Interviewer: What is the target?

Designer: A four-helix bundle copper-binding protein from Glomeromycetes, or possibly one domain of it. The binder is a nanobody, and its site runs along the helices near the target's C-terminus. Every structure and effect here is a prediction, with no binding measurements behind it.

Interviewer: Numbering is sequential along each chain, with no antibody scheme.

The target is: MAQTSKSNFEQMKYCMDSSAACLNCAEHASDEGCARTCRINAELASCTAKLMSLNAPQLNTLIDLTIKSSKECAEMCIKHKNDHCQTCAHSCQNLAQSLRQVTE

The starting nanobody is: QVQLAETGGGLVQPGGARTLSCAASESISSFEYMGWYRQAPGKPRELVAEISSEGNLMYGDSLKGRFTISRDNAANTVNLQMNNLAPEDTALYYCNAVRFRGTRLSTYWGQGTQVTVSS

A model of the two together, with the target as the first chain:
Amino acid sequence: MAQTSKSNFEQMKYCMDSSAACLNCAEHASDEGCARTCRINAELASCTAKLMSLNAPQLNTLIDLTIKSSKECAEMCIKHKNDHCQTCAHSCQNLAQSLRQVTE
Amino acid sequence: QVQLAETGGGLVQPGGARTLSCAASESISSFEYMGWYRQAPGKPRELVAEISSEGNLMYGDSLKGRFTISRDNAANTVNLQMNNLAPEDTALYYCNAVRFRGTRLSTYWGQGTQVTVSS
């Protein structure tokens, strides 16, 4: 499927960036709650990108869930001063903002 | 019908300060997130500051610690203190509120208040 919408491409990039940042943060997190939250968000973000490429009927519900998860992840990660958590926090906030444009 | 009303905009000299206020038609405690976004001409809307119902803070990358968001429960407002303003801070500033009912997202925006920093 080479005909992904131009508007979806930017959101898909944010999804994959956030997924990668969250997995990296989870690998280095000392707080188990933070690591679990990041792993959950990484899965939701990756799934969102895949469903965007499929234009799946479940997409809007998944987007809302992923926005909520990304904001929760950002709030948790921003409290930790290390580079991995800060990068994750900002990528999650950027993803949440990008996805809101789709549902607004 | 949720309504958000911004006040405090206007013309400011470089280096000046200004406080924006957002009044909500419902209790501000009913929203999971409230905050401020801004949009300069020709640019996408960007986060300035956000405060969660639990008091957690998130700031946009470009602010360099010059802005502070706070809740005023007595006035039922969310306020943005802006210090050391520069021409690049010129923008339309929007109040935003976010509510989740389960996983369902509801987003509310004010009409915006213009802040113009001139030299």

Each trial is compared with the parent sequence, the best so far. What does N56K, in CDR2, do?

Designer: It ranks far worse. The binder's Asn56 hydrogen-bonds to and packs against the target's Glu75. Lysine might seem a good partner for that acid, yet no reliable pose emerges, and the contacts don't say why.

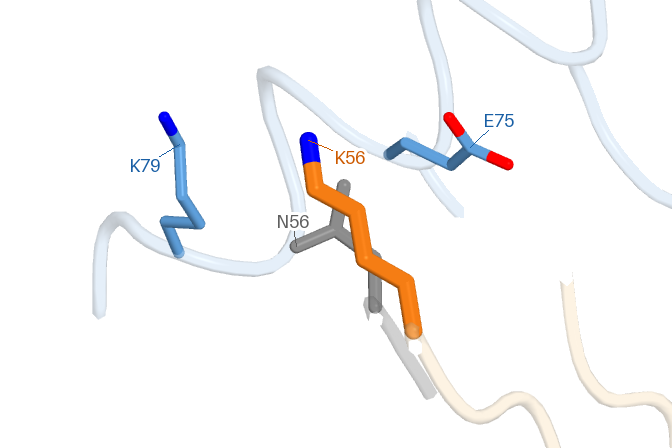
N56K beside the target's Glu75 and Lys79, with the old side chain gray, the new one orange and target residues blue. The close-ups each come from a single predicted structure, whose polar contacts are dashed; a bond that most other predictions lack is treated as absent in the text.

Interviewer: What about T107I, in CDR3?

Designer: Predicted affinity is much lower. The binder's Thr107 rests against the target's Glu104, while the isoleucine variant cannot be placed with confidence. A larger side chain with no hydroxyl may suit this charged patch poorly.

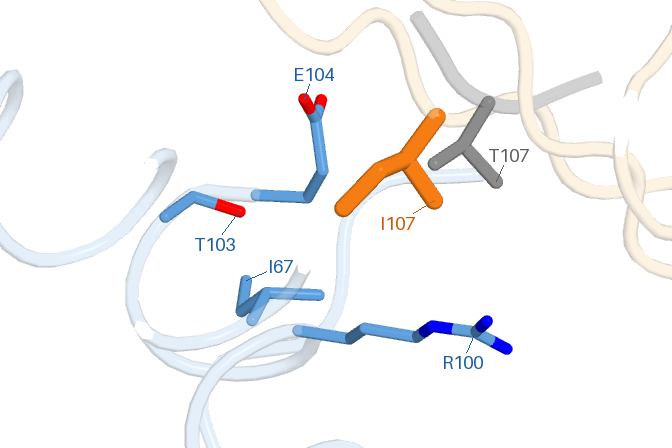
T107I with the target's Ile67, Arg100, Thr103 and Glu104.

Interviewer: And N56L in CDR2, with F100G and G102K in CDR3?

Designer: The combination is expected to hurt badly. In the parent, Asn56 meets the target's Glu75, while the Phe100 ring and Gly102 backbone hold the target's Lys68. The mutations remove an amide and a ring and add a positive charge near that lysine. The pose becomes uncertain, and no single mutation can be blamed.

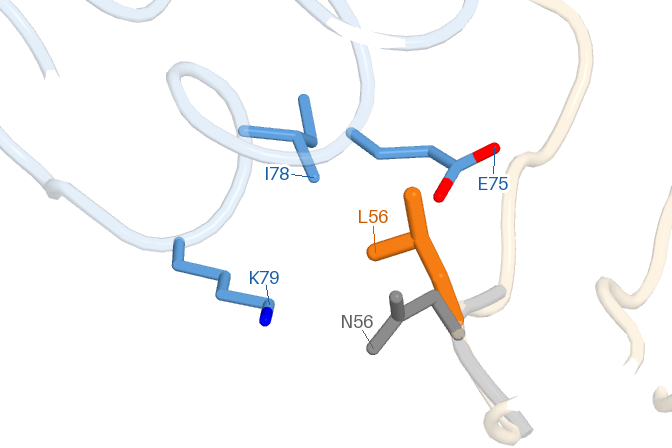
N56L, laid onto the parent's pose, with the target's Glu75, Ile78 and Lys79.

Interviewer: How does M58N, in CDR2, fare?

Designer: It is predicted to impair binding severely. The binder's Met58 lies across the target's Ala74, Ile78 and Gln93. Short, polar asparagine probably covers this partly nonpolar surface poorly, and no convincing complex is found.

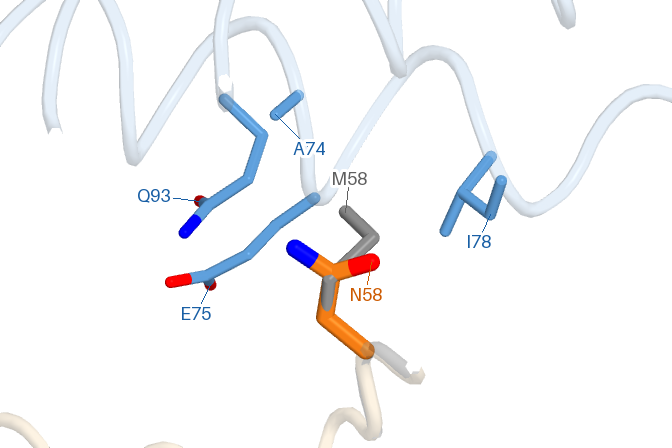
M58N, laid onto the parent's pose, with the target's Ala74, Glu75, Ile78 and Gln93.

Interviewer: What happens with F100Y, in CDR3?

Designer: It ranks worse. The binder's Phe100 leans on the target's Lys68. Tyrosine adds only a hydroxyl, yet leaves the pose in doubt, a result the contacts don't explain.

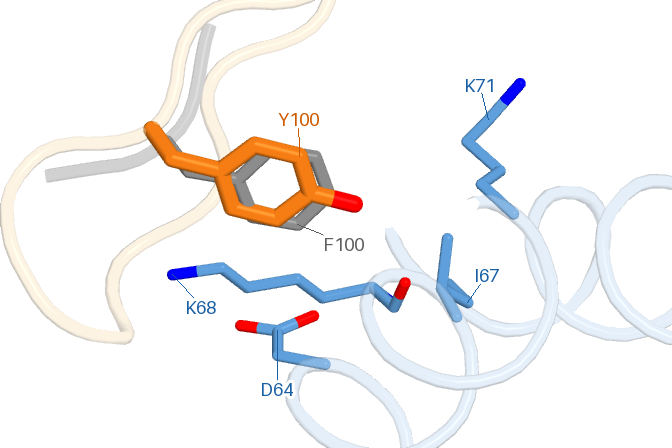
F100Y among the target's Asp64, Ile67, Lys68 and Lys71.

Interviewer: And Y33K, in CDR1?

Designer: That is predicted to diminish binding sharply. The binder's Tyr33 packs against the target's Lys71 and Glu75 and hydrogen-bonds to the latter. The variant has no dependable pose, perhaps because lysine gives up the ring and brings a like charge near Lys71.

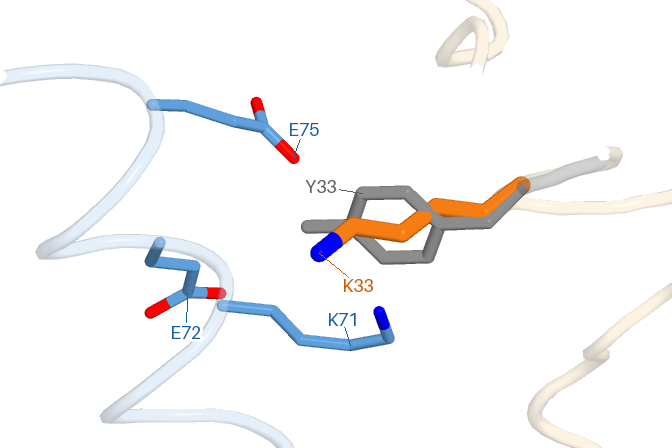
Y33K, laid onto the parent's pose, with the target's Lys71, Glu72 and Glu75.

Interviewer: What of M58N together with V98Y and L105N in CDR3?

Designer: The trio ranks far worse, with no trustworthy pose. In the parent, Val98 only grazes the target's Arg100, while Leu105 packs against the target's Asp64 and Ile67 and bonds to Asp64 through its backbone. M58N is already very costly alone, so this says little about the other two.

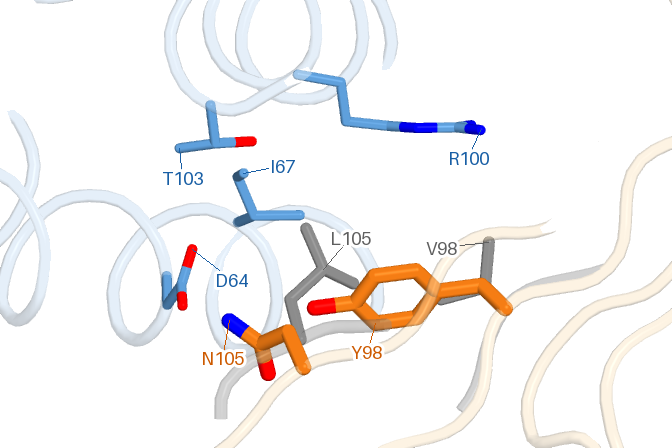
L105N and V98Y, laid onto the parent's pose, with the target's Asp64, Ile67, Arg100 and Thr103.

Interviewer: How about S52Y in CDR2 with N96A in CDR3?

Designer: Predicted affinity falls steeply. The binder's Ser52 just reaches the target's Glu75, and its Asn96 hydrogen-bonds to the target's Arg100. Tyrosine may crowd the first spot, and alanine cannot make the side-chain bond at the second. Either could account for the uncertain pose.

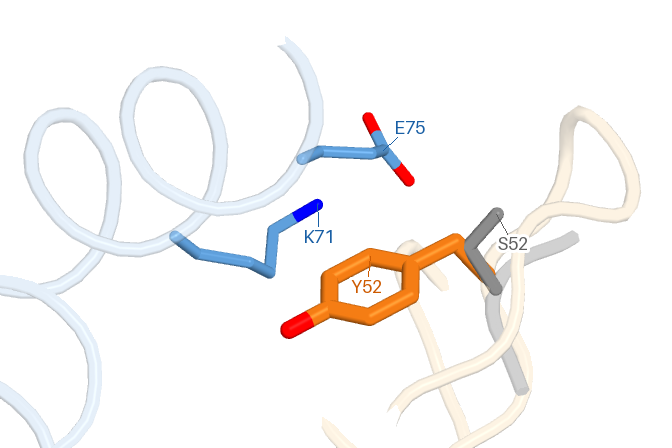
S52Y beside the target's Lys71 and Glu75.

Interviewer: And R104G, L105Y and T107I, all in CDR3?

Designer: They are expected to hurt greatly. The binder's Arg104 only brushes the target's Asp64, but Leu105 and Thr107 lie against the target's Asp64, Ile67 and Glu104. No firm pose is predicted for the variant. T107I alone could explain that, leaving the roles of the glycine and tyrosine open.

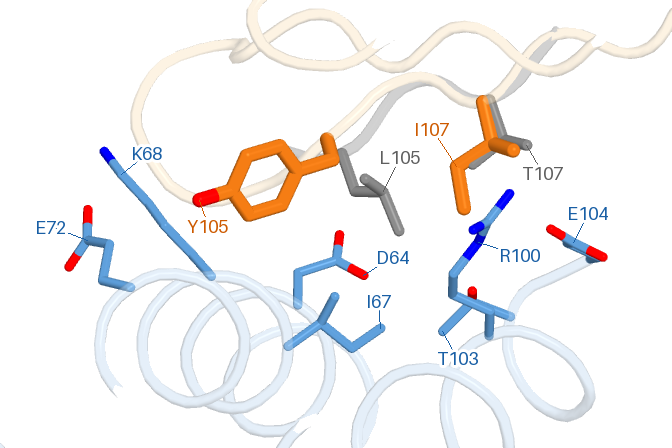
L105Y and T107I, laid onto the parent's pose, near the target's Asp64, Ile67, Arg100 and Glu104.

Interviewer: What about E50D and L57F in CDR2, with T103G in CDR3?

Designer: This set ranks far worse and cannot be placed reliably. In the parent, Glu50 forms a salt bridge with the target's Lys71, Leu57 skims the target's Ile78, and Thr103 sits against the target's Leu65. Aspartate may fall short of the lysine, phenylalanine adds bulk and glycine removes packing, but the effects can't be separated.

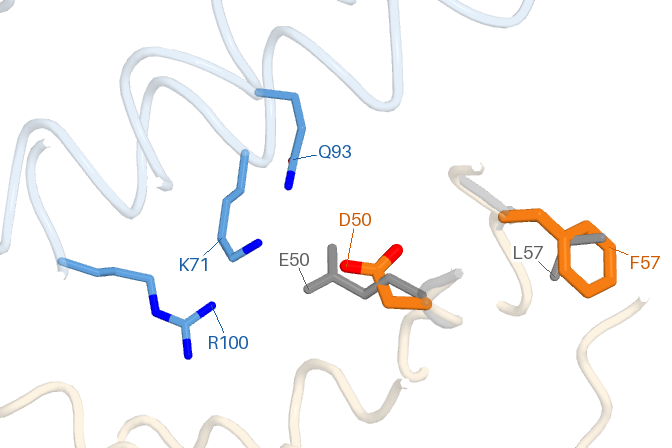
E50D and L57F, laid onto the parent's pose, with the target's Lys71, Gln93 and Arg100.

Interviewer: What does L105R do?

Designer: It is predicted to impair binding heavily, and no clear pose results. Arginine could in principle pair with the target's Asp64. However, the binder's Leu105 also packs against the target's Ile67, which may favor a nonpolar neighbor.

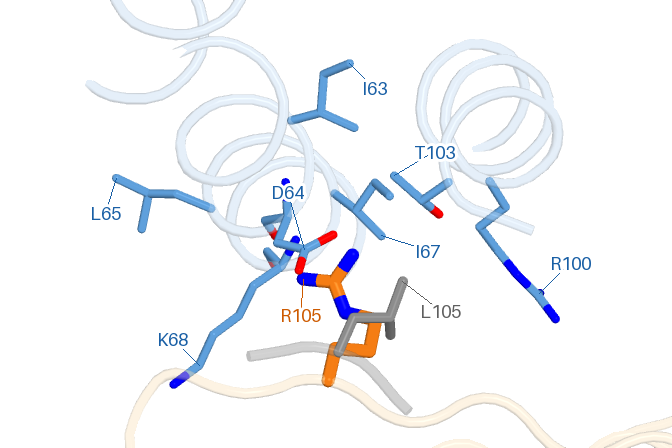
L105R, laid onto the parent's pose, near the target's Asp64, Ile67, Lys68 and Arg100.

Interviewer: And Y33D?

Designer: Predicted affinity is lower. The binder's Asp33 packs against the target's Lys71 and forms a salt bridge with it, but loses tyrosine's contacts with Glu75. Hydrogen bonds from the binder's Asn56 and Asp61 to the target's Glu75 and His90 also disappear. With opposite target charges so close together, a neutral ring may fit better than either charge.

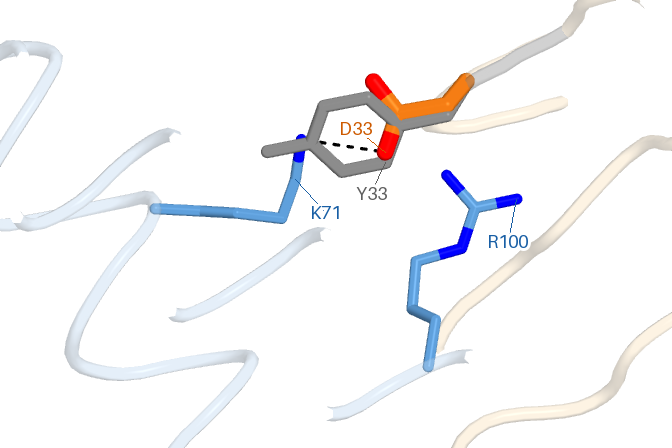
Y33D with the target's Lys71 and Arg100, the parent laid onto the new pose.

Interviewer: How does V98Y fare by itself?

Designer: It ranks far better and becomes the parent sequence. Where valine hardly reached the target's Arg100, Tyr98 packs against it, plausibly because a broad ring suits arginine's flat, charged end. The binder's Phe100 also gains the target's Ile67. The improvement comes even though the binder's Tyr37 and Leu47 stop packing against the target's Gln97 and Gln93, and Asn56 loses its hydrogen bond. The seventh trial evidently masked a useful mutation.

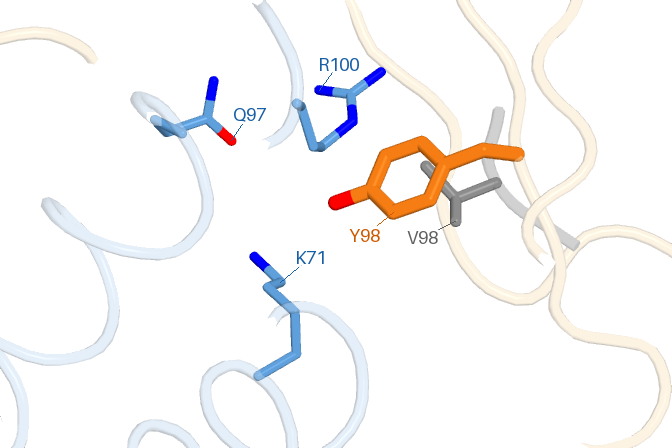
V98Y with the target's Lys71, Gln97 and Arg100.

Interviewer: What about Y98V with T103S?

Designer: The pair is predicted to diminish binding greatly, so Tyr98 and Thr103 stay. Valine gives up the packing against the target's Arg100, and the binder's Phe100 leaves the target's Ile67, although Asn56 regains its bond. Serine touches the target's Leu65 as threonine does. Given the previous trial, the missing ring is the likelier cause.

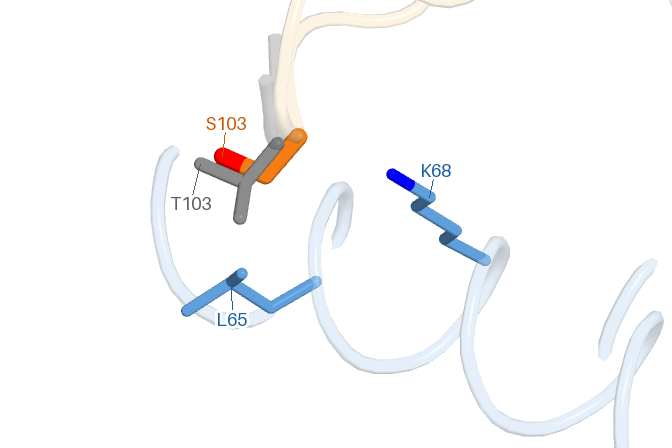
T103S beside the target's Leu65 and Lys68.

Interviewer: And N56V, M58F and T103V together?

Designer: They are predicted to boost binding, and all three are carried forward. In this parent, Met58 packs only against the target's Gln93, whereas Phe58 also covers Ala74 and Ile78, fitting the idea that this patch favors nonpolar bulk. Val56 and Val103 keep their predecessors' packing against the target's Glu75 and Leu65. The binder's Glu50 gains a hydrogen bond to the target's Gln97. None of the three can be credited alone.

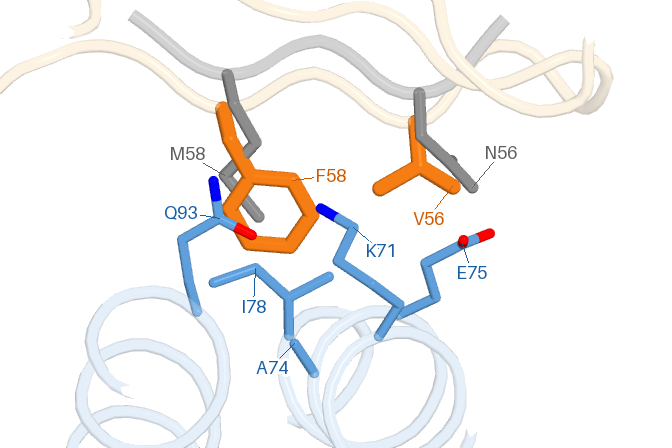
M58F and N56V with the target's Lys71, Ala74, Glu75, Ile78 and Gln93.

Interviewer: What happens with E54R, in CDR2, and T107S?

Designer: Predicted affinity is higher, and both are kept. The binder's Glu54 sits near the like charge of the target's Glu75, and arginine turns that into a salt bridge. Thr107 is only loosely in contact in this parent, while Ser107 hydrogen-bonds to the target's Arg100 and Glu104 and packs against the latter. Both changes look favorable, though their shares are unknown.

Elsewhere, the binder's Tyr37, Glu50 and Phe58 add contacts with the target's Gln97, Gln93 and His90, respectively. Tyr33 lets go of the target's Glu75, and Leu105 stops packing against Asp64.

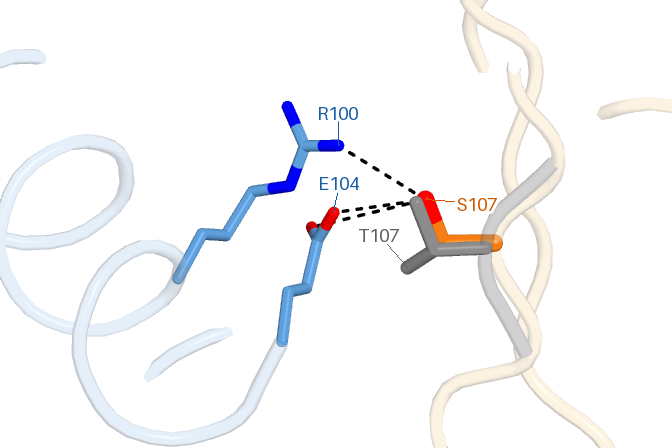
T107S with the target's Arg100 and Glu104.

Interviewer: Which design is best overall?

Designer: The one carrying E54R, N56V, M58F, V98Y, T103V and T107S. It ranks far better than the start, and its interface is predicted with confidence.

Its sequence is: QVQLAETGGGLVQPGGARTLSCAASESISSFEYMGWYRQAPGKPRELVAEISSRGVLFYGDSLKGRFTISRDNAANTVNLQMNNLAPEDTALYYCNAYRFRGVRLSSYWGQGTQVTVSS

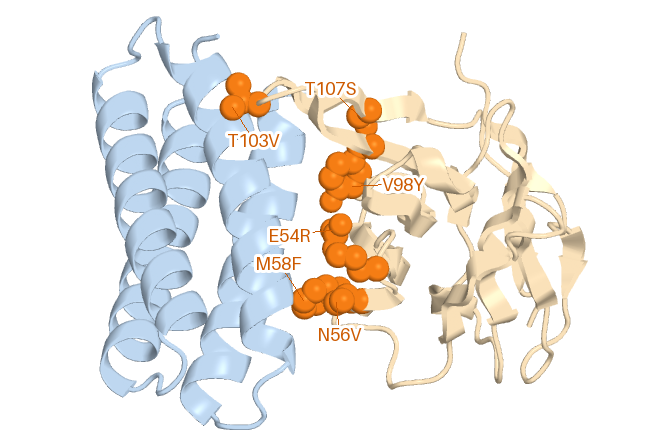
The final complex, with the target pale blue, the binder pale orange and side chains that differ from the start as orange spheres.

Interviewer: What does this target want from a binder?

Designer: Above all, the predictions favor an aromatic ring at binder position 98, against the target's Arg100. They also favor the binder's Phe58 over the target's Ala74 and Ile78, Phe100 against Ile67 and Lys68, Tyr33 against Lys71 and leucine at 105. Valines fit at binder positions 56 and 103.

Among polar contacts, they favor the binder's Glu50 opposite the target's Lys71, Arg54 opposite Glu75, and a small hydroxyl side chain at 107 by Arg100 and Glu104. The binder's Tyr37 and Asn96 also bond to that arginine, and its backbone at 102 and 105 holds the target's Lys68 and Asp64. Support for several of these choices comes only from combined mutations or retained contacts.

The predictions argue against either charge at binder position 33, lysine at 56, asparagine at 58, tyrosine at 100, arginine at 105 and isoleucine at 107. An opposite charge nearby is not enough to justify a charged side chain, especially where it replaces one that already packs well.